The target was an HPt domain-containing protein from Flavobacteriales: MNVQVSFAQYDALFGDDPGTYLEFLTKLEASLWSAKRRLGDALLLGEGQVVSDVRHALKPTLQMLGASPLVDLLFSPVHPGAEADVKSQFDQAMDLVLAAVEAKKINVE

The starting design was a 75-residue minibinder: SIEEIRKLIIKLLFEYLDAQQANYKILDILEQADEDGDEEEIEEEAEALLAALSAIWSEIQRRFQIYQELRAASQ

Predicted starting complex, target first:
């Protein structure tokens, strides 16, 4: 999965206040990690409503980051028996996003 | 003003992240409370929270569009 992340929209909003930006990125990181855990668990447990809820809550955040391929993956149909494969792809992509957020936090410091 | 809109968008972004965490907590409670007590009431709270997430995001999009237009006009 090739995941590209842009902080340009957040830079435009927070760029003159690095303290607030760091606080936001810390909360963003926690939110992304929570979404990764919840969606992965829901996929393996077959909890379709939880999958739907996490998808819709996460989509705006990914759109702000310009992560269109991950949004497409997030909303892809999950056929019976493909849950582990979808989880693995999503986990890999989210790990790249989380790494990008951590790197951004270091640069904002 | 441009600065007032920017500060509002920032406030809404923080509120969105807080609402996301609240949503995840409700989902955890629903998973653990299979057949006990007030499952229907907790489900209603979850639905209200999802509606709140959608409303906050819609306001962010609306304000961000205005912000971008004002920035372009000031150039």
């Amino acid at each position: 999965m090739n995941v590209q992340v842009s902080f340009a929209q957040y830079d435009a909003l927070f760029g003159d206040d690095p303290g607030t930006y760091l606080e936001f990125l810390t909360k963003l990181e926690a939110s992304l990690w929570s979404a990764k855990r919840r969606l992965g668990d829901a996929l393996l447990l077959g909890e379709g409503q939880v999958v739907s809820d996490v998808r819709h809550a996460l989509k705006p955040t990914l759109q702000m980051l310009g992560a269109s391929p991950l949004v497409d993956l997030l909303f892809s149909p999950v056929h019976p028996g493909a849950e582990a494969d979808v989880k693995s792809q999503f986990d890999q992509a989210m790990d790249l996003v989380l790494a990008a957020v951590e790197a951004k936090k270091i640069n904002v410091e | 003003s441009i600065e007032e809109i920017r500060k509002l968008i920032i406030k809404l972004l923080f509120e969105y992240l807080d609402a996301q965490q609240a949503n995840y907590k409700i989902l955890d409670i629903l998973e653990q409370a299979d057949e006990d007590g007030d499952e229907e009431e907790i489900e209603e709270e979850a639905e209200a929270l999802l509606a709140a997430l959608s409303a906050i995001w819609s306001e962010i999009q609306r304000r961000f569009q205005i912000y971008q237009e004002l920035r372009a006009a000031s150039q």

The site was a largely helical face of the target. At one end, target L13, F14 and F24 formed a hydrophobic patch against binder I10, L13, F14 and L17. In the middle, binder Y16 and Q20 hydrogen-bonded to the backbone of target A57. At the other end, target R37 and R38 formed salt bridges with acidic binder residues. These binder side chains came from helix 1, while helix 2 added W57 against target P60 and M64, and F64 and Y67 against target L13.

All structures and outcomes here were computed, not measured, so every verdict on binding is a computational prediction. Each variant was made from the parent, meaning the best design up to that point, and compared with it. Mutations always refer to the binder.

## Variant 1: Y16G

Y16G was strongly disfavored by the calculation. In the parent, this helix 1 tyrosine lay against target P60 and hydrogen-bonded to the backbone of target A57. With glycine, the binder could not be placed reliably on the target. Losing the side chain probably removed an anchor, and glycine's flexibility may also have weakened the helix.

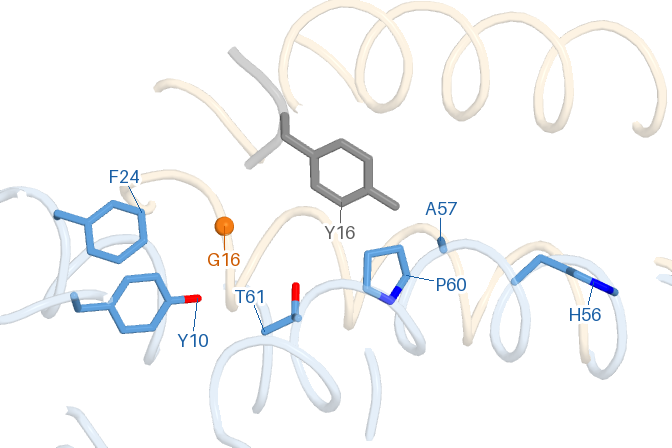
Y16G laid onto the parent's pose near target A57, P60 and T61, with the old side chain in gray, the new residue in orange and target residues in blue. Each close-up shows one of several predicted models, with close polar atoms joined by dashes; the text goes by what most predictions agree on, which may be fewer bonds.

## Variant 2: R6P, L13V, Y16F

With R6P, L13V and Y16F in helix 1, computed binding went down. Proline only grazed target L13, giving up arginine's hydrogen bond to that backbone and its salt bridge with target D16. Valine kept target F24 but no longer reached Y10 or F14. Phenylalanine still covered target P60 but lacked the hydroxyl to bond to A57. Each mutation removed something, so none could be blamed alone.

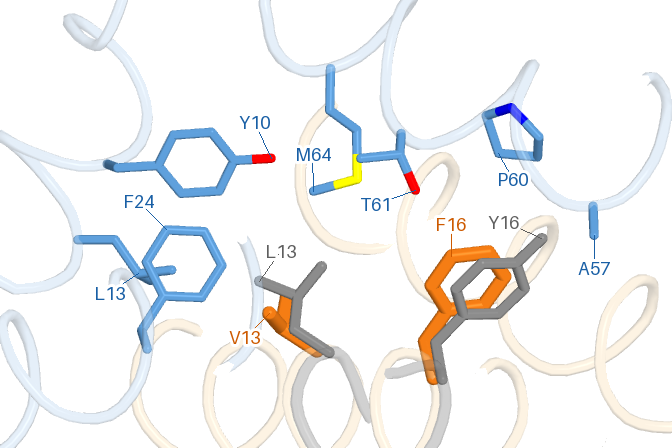
Y16F and L13V beside target Y10, F24, A57 and P60.

## Variant 3: Q21L

Q21L left computed binding essentially unchanged. The helix 1 glutamine had hydrogen-bonded to target S34 and the backbone of A30, whereas leucine simply rested against target S31. Those bonds apparently contributed little that packing could not replace, as is common when water competes for the same polar groups.

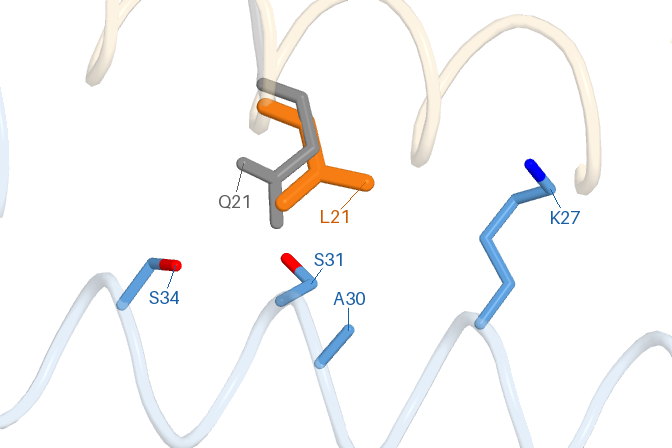
Q21L among target A30, S31 and S34.

## Variant 4: L17V

The calculation favored L17V. Valine touched the same target residues as leucine, F24, K27 and L28, so its own contacts did not explain the gain. Elsewhere, binder Q20 gained a hydrogen bond to target T61 and binder L53 met target A57. The smaller side chain may have let helix 1 settle differently, although both contacts had also appeared with Q21L to no benefit. This variant became the parent.

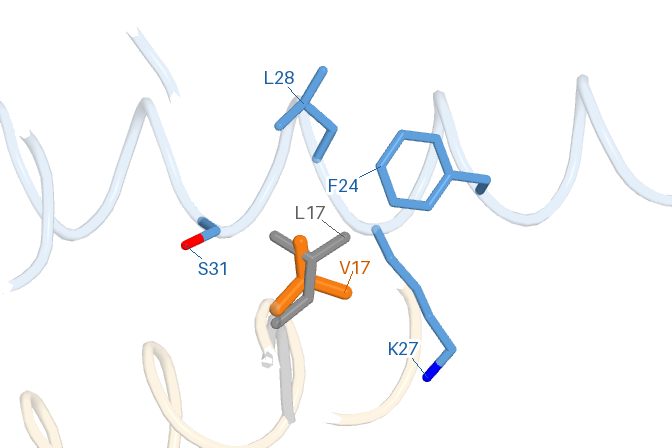
L17V against target F24, K27 and L28.

## Variant 5: Q21H, Y24M, D28Y

Combining Q21H, Y24M and D28Y along helix 1 lowered computed binding. Histidine stayed against target S31 but lost the hydrogen bond to S34. Methionine kept tyrosine's contacts with target S34, A35 and V54 and added R38. At position 28, salt bridges with target R37 and R38 gave way to packing on R38 and a hydrogen bond to target D41. Removing an acid beside these arginines was a plausible cost, though it was not tested alone.

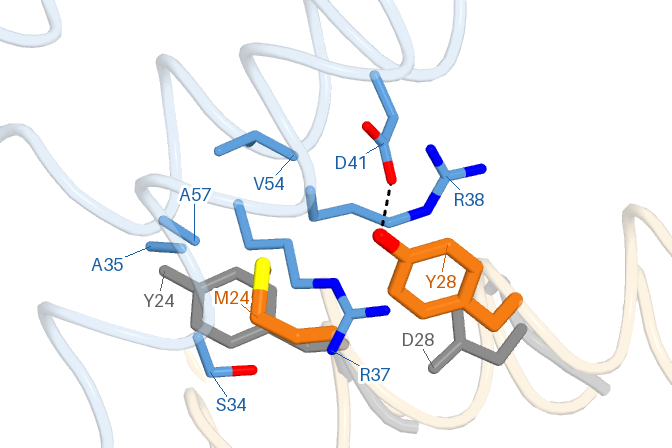
Y24M and D28Y near target S34, R37, R38, D41 and V54.

## Variant 6: L13V

L13V on its own made little difference to the calculation. The shorter helix 1 side chain lost target Y10 but still lay against target F14 and F24, which seemed to be enough. This suggested that R6P or Y16F had caused the decline in variant 2, although the parent had since changed. Leucine was retained.

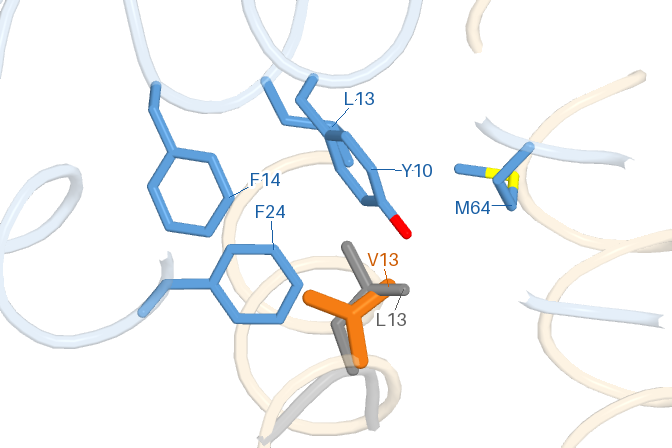
L13V facing target Y10, F14 and F24.

## Variant 7: R6K, E31I, F64D

Computed binding fell sharply with R6K, E31I and F64D, and no trustworthy complex emerged. In the parent, binder R6 and F64 had converged on target L13 from different helices, while binder E31 paired with target R38. Lysine preserved a positive charge, but isoleucine could not form that salt bridge, and aspartate put a charge where a ring had covered a leucine. Either of those changes could have been costly.

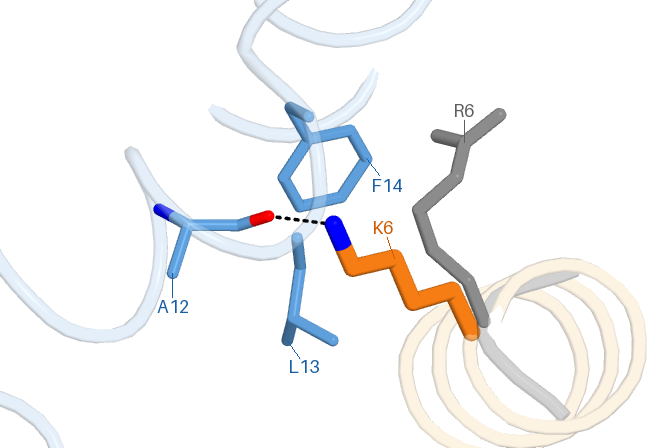
R6K beside target A12, L13 and F14.

## Variant 8: W57Y

W57Y was disfavored by the calculation. The helix 2 tryptophan had spanned target P60 and M64. Tyrosine kept P60 and hydrogen-bonded to target Q63, but lost M64. Because this was a single mutation, it suggested that the broad nonpolar face of the indole was worth more here than an added polar contact.

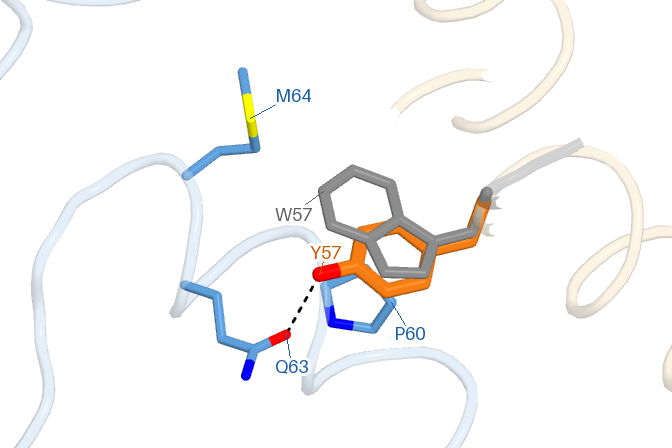
W57Y next to target P60, Q63 and M64.

## Variant 9: I9L, L27K, D28S

The helix 1 mutations I9L, L27K and D28S brought computed binding down. Position 9 remained against target L13. Lysine at 27 kept target V50 and formed a salt bridge with target D53, but the backbone hydrogen bond to target R38 disappeared. Serine at 28 hardly reached R38 and lost the salt bridges with it and R37. As in variant 5, removal of binder D28 accompanied a decline without being isolated as its cause.

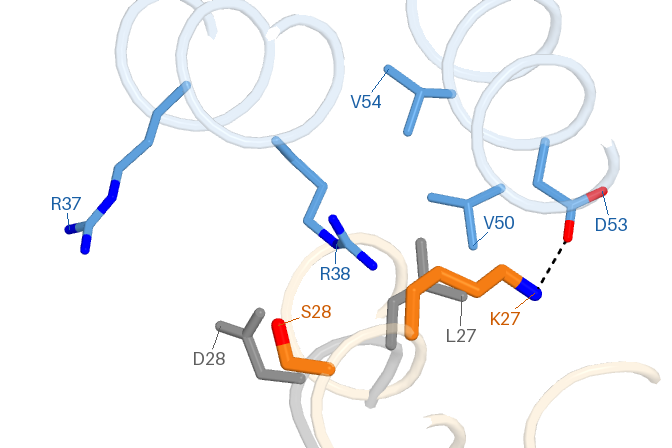
L27K and D28S near target R37, R38, V50 and D53.

## Variant 10: L13V, L27M, F64D

L13V, L27M and F64D together were heavily disfavored by the calculation, which found no dependable binding arrangement. L13V had been tolerated alone, and methionine was a mild substitute for the leucine against target V50. Suspicion therefore fell on F64D, shared with variant 7. Replacing the ring against target Q9 and L13 with a carboxylate would both remove packing and bring charge to a hydrophobic surface.

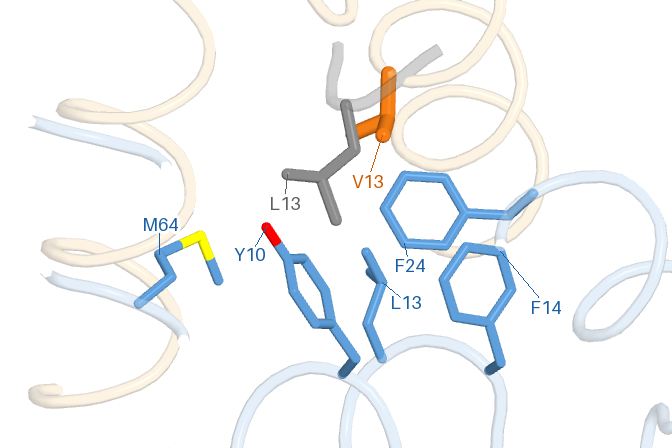
L13V with target Y10, F14 and F24.

## Variant 11: L13V, Q20E, E43K

Computed binding went up with L13V, Q20E and E43K. Valine again lay against target F14 and F24. Glutamate at 20 kept the hydrogen bonds to target S31 and T61, and now packed against target A57 instead of bonding to its backbone. Position 43, in helix 2, had no persistent target contact before or after. Elsewhere, binder N23 gained a hydrogen bond to target D53, and binder F64 reached target M64.

A carboxylate accepts hydrogen bonds well from serine and threonine hydroxyls, making Q20E an attractive explanation, but an indirect effect of E43K could not be excluded. All three mutations passed into the new parent.

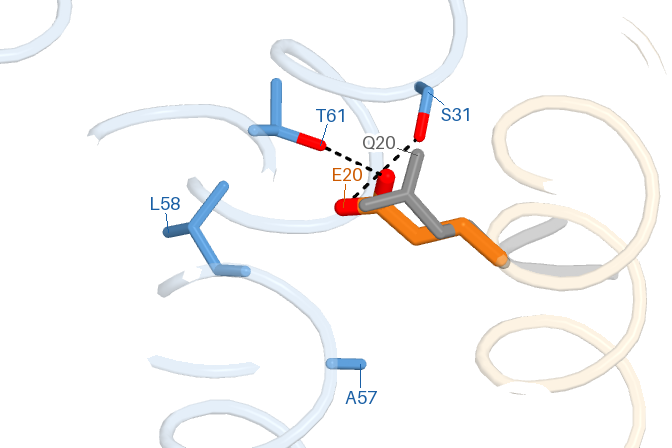
Q20E among target S31, A57, L58 and T61.

## Variant 12: Q21L

On the new parent, Q21L was neither favored nor disfavored by the calculation. Leucine exchanged the hydrogen bond to target S34 for packing against A30 and S31. Neighboring binder E20 lost its hydrogen bond to target S31 while staying in contact, so that bond also appeared dispensable. Glutamine stayed at position 21.

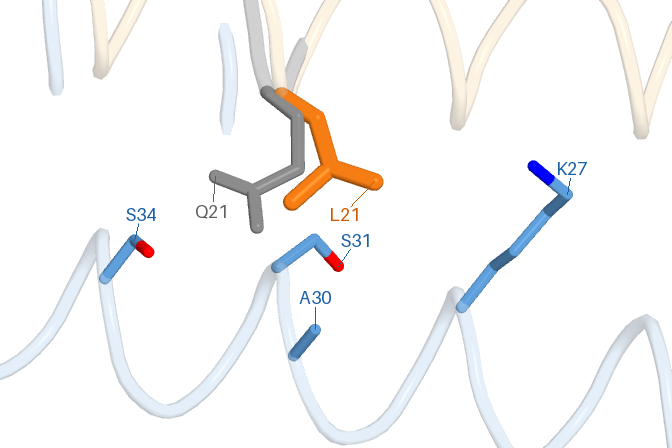
Q21L alongside target K27, A30, S31 and S34.

## Variant 13: F64Y

With F64Y, computed binding held steady. Tyrosine kept the packing against target Q9 and L13, added a hydrogen bond to the Q9 backbone and lost target M64. Set beside the aspartate variants, this suggested that the ring was the useful feature and a hydroxyl was optional. The mutation was not carried forward.

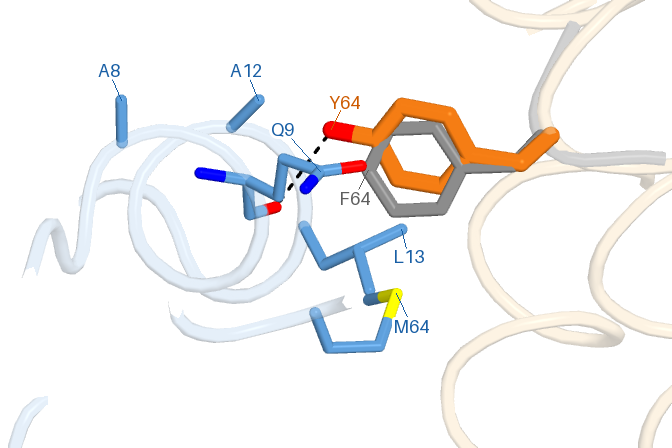
F64Y against target Q9, L13 and M64.

## Variant 14: R62Y, F64Y, Y67F

Three helix 2 mutations, R62Y, F64Y and Y67F, barely moved computed binding. Position 62 stayed clear of lasting target contact. Tyrosine at 64 bonded to the backbone of target Q9 and this time kept M64. Phenylalanine at 67 lost the hydrogen bond to the backbone of target A12 but still covered A12 and L13. Either ring seemed acceptable at these two positions, and the parent was kept.

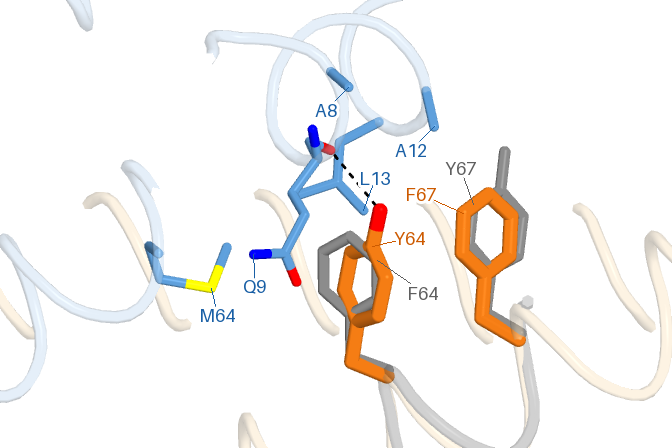
F64Y and Y67F around target Q9, A12, L13 and M64.

## Variant 15: I9V, Q21L, S54D

The calculation rated I9V, Q21L and S54D about level with the parent. Valine still touched target L13, and leucine again packed against target A30 and S31 while binder E20 lost its bond to S31. In helix 2, aspartate at 54 hydrogen-bonded to target H56, where serine had made no lasting contact. The new bond brought no net gain in this combination, and none of the mutations was kept.

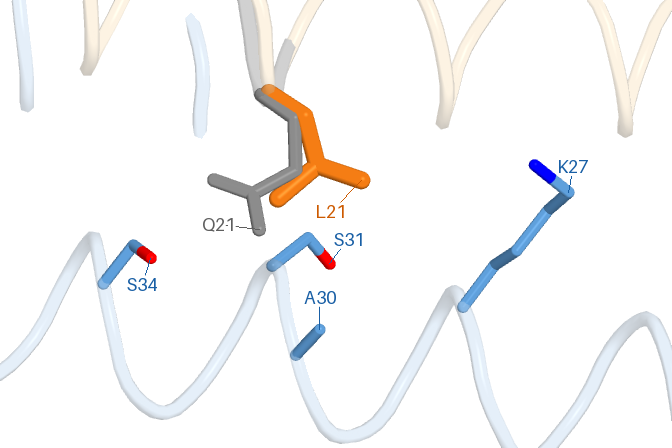
Q21L near target A30, S31 and S34.

## Variant 16: R6K

R6K alone had no clear effect on computed binding. Lysine kept the packing against target L13 and traded arginine's hydrogen bond to that backbone for a salt bridge with target D16. Either long, basic side chain apparently served, which made R6K an unlikely cause of the drop in variant 7. Arginine was retained.

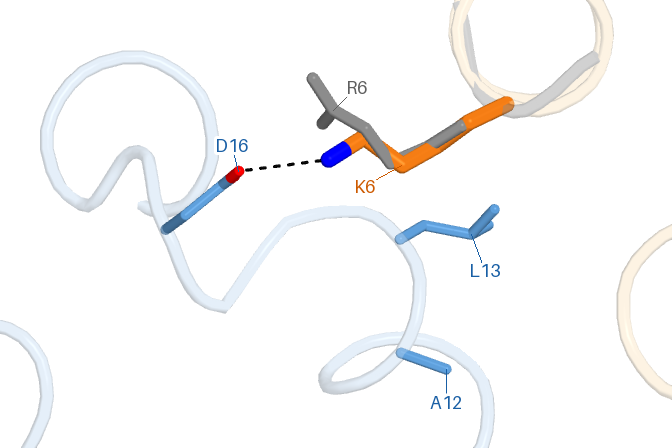
R6K between target L13 and D16.

## Variant 17: I9V

Computed binding was much the same after I9V. Valine, one carbon smaller than isoleucine, still reached target L13. The extra carbon evidently added little at this edge of the hydrophobic patch, and the parent remained in place.

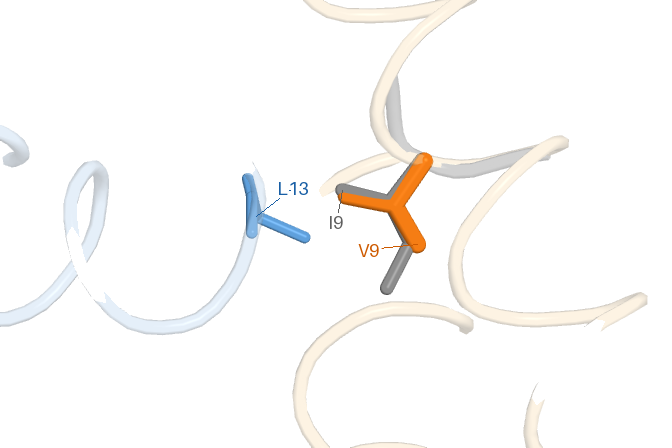
I9V beside target L13.

## Variant 18: R71E

The charge reversal R71E was roughly neutral in the calculation. Near the end of helix 2, arginine had rested against target A12, whereas glutamate made no sustained contact. Binder Y67 also lost its packing against target A12 and L13. This tolerance suggested that the end of the helix contributed little, and the mutation was not adopted.

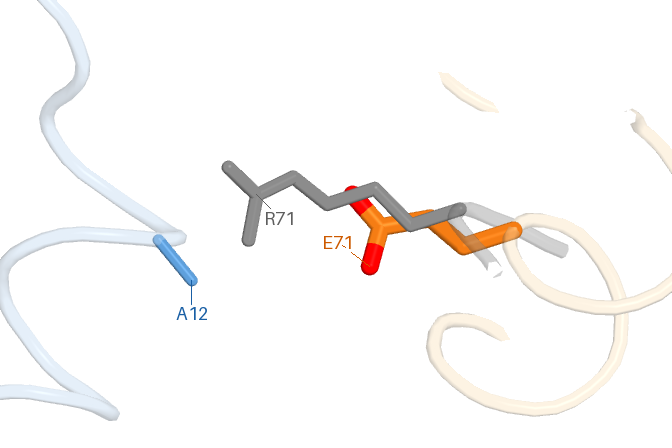
R71E near target A12.

## Variant 19: Y16E, L50M, W57E

Y16E, L50M and W57E sent computed binding steeply down, leaving no credible model of the complex. Binder Y16 and W57 had both packed against target P60, and both rings were now replaced by carboxylates. Methionine for the leucine beside target D53 was a much gentler change. The single mutations Y16G and W57Y supported the inference that losing the aromatic side chains was mainly responsible.

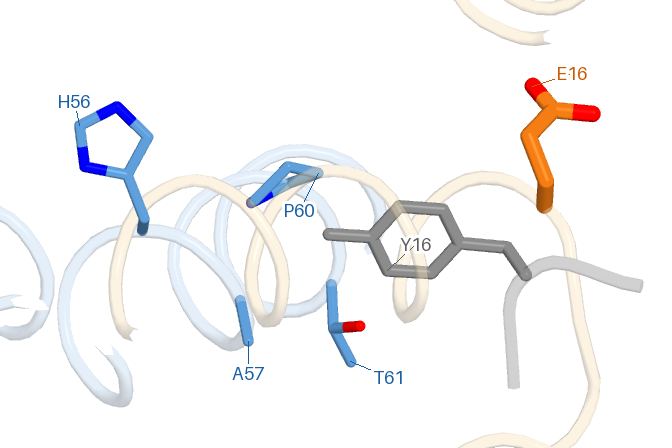
Y16E laid onto the parent's pose near target H56, A57, P60 and T61.

## The final design

The best design was variant 11, which carried L13V, L17V, Q20E and E43K. Its interface was modelled with confidence, and its computed binding was far better than that of the starting design.

Final sequence: SIEEIRKLIIKLVFEYVDAEQANYKILDILEQADEDGDEEEIKEEAEALLAALSAIWSEIQRRFQIYQELRAASQ

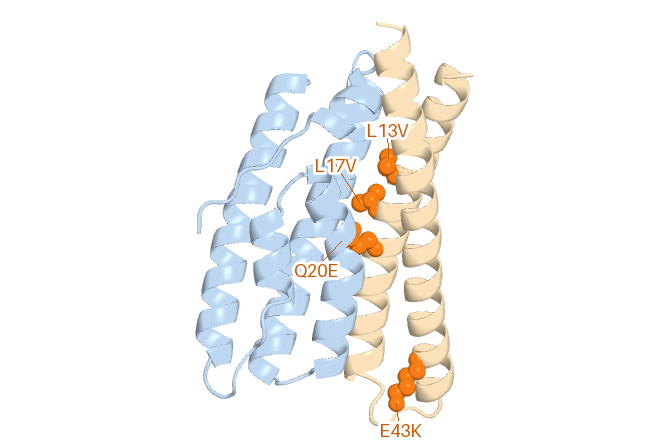
The whole final complex, with the target in pale blue, the binder in pale orange and the side chains that differ from the start as orange spheres.

## What the target wanted from a binder

The predictions most clearly favored large aromatic side chains around target P60: tyrosine at binder position 16, bonded to the backbone of target A57, and tryptophan at 57, reaching target M64. They also supported a ring, either phenylalanine or tyrosine, at binder position 64 against target L13. Near target F24, valine was preferred to leucine at binder position 17 and sufficed at 13. Binder I10, F14 and V13 covered the target's hydrophobic patch, although the first two were never varied.

Among polar contacts, the favored design placed glutamate at binder position 20 between target S31 and T61, and kept binder D28 and E31 opposite the target's arginines. That evidence was weaker, since these positions changed only in combinations. Binder positions 6, 9, 21, 67 and 71 each tolerated a substitution.

The predictions argued against shrinking the rings at binder positions 16 and 57, and against combinations that put an acid at 16, 57 or 64 or removed one from 28 or 31. At this site, an added hydrogen bond was no guarantee of better computed binding, especially when it came at the expense of aromatic packing.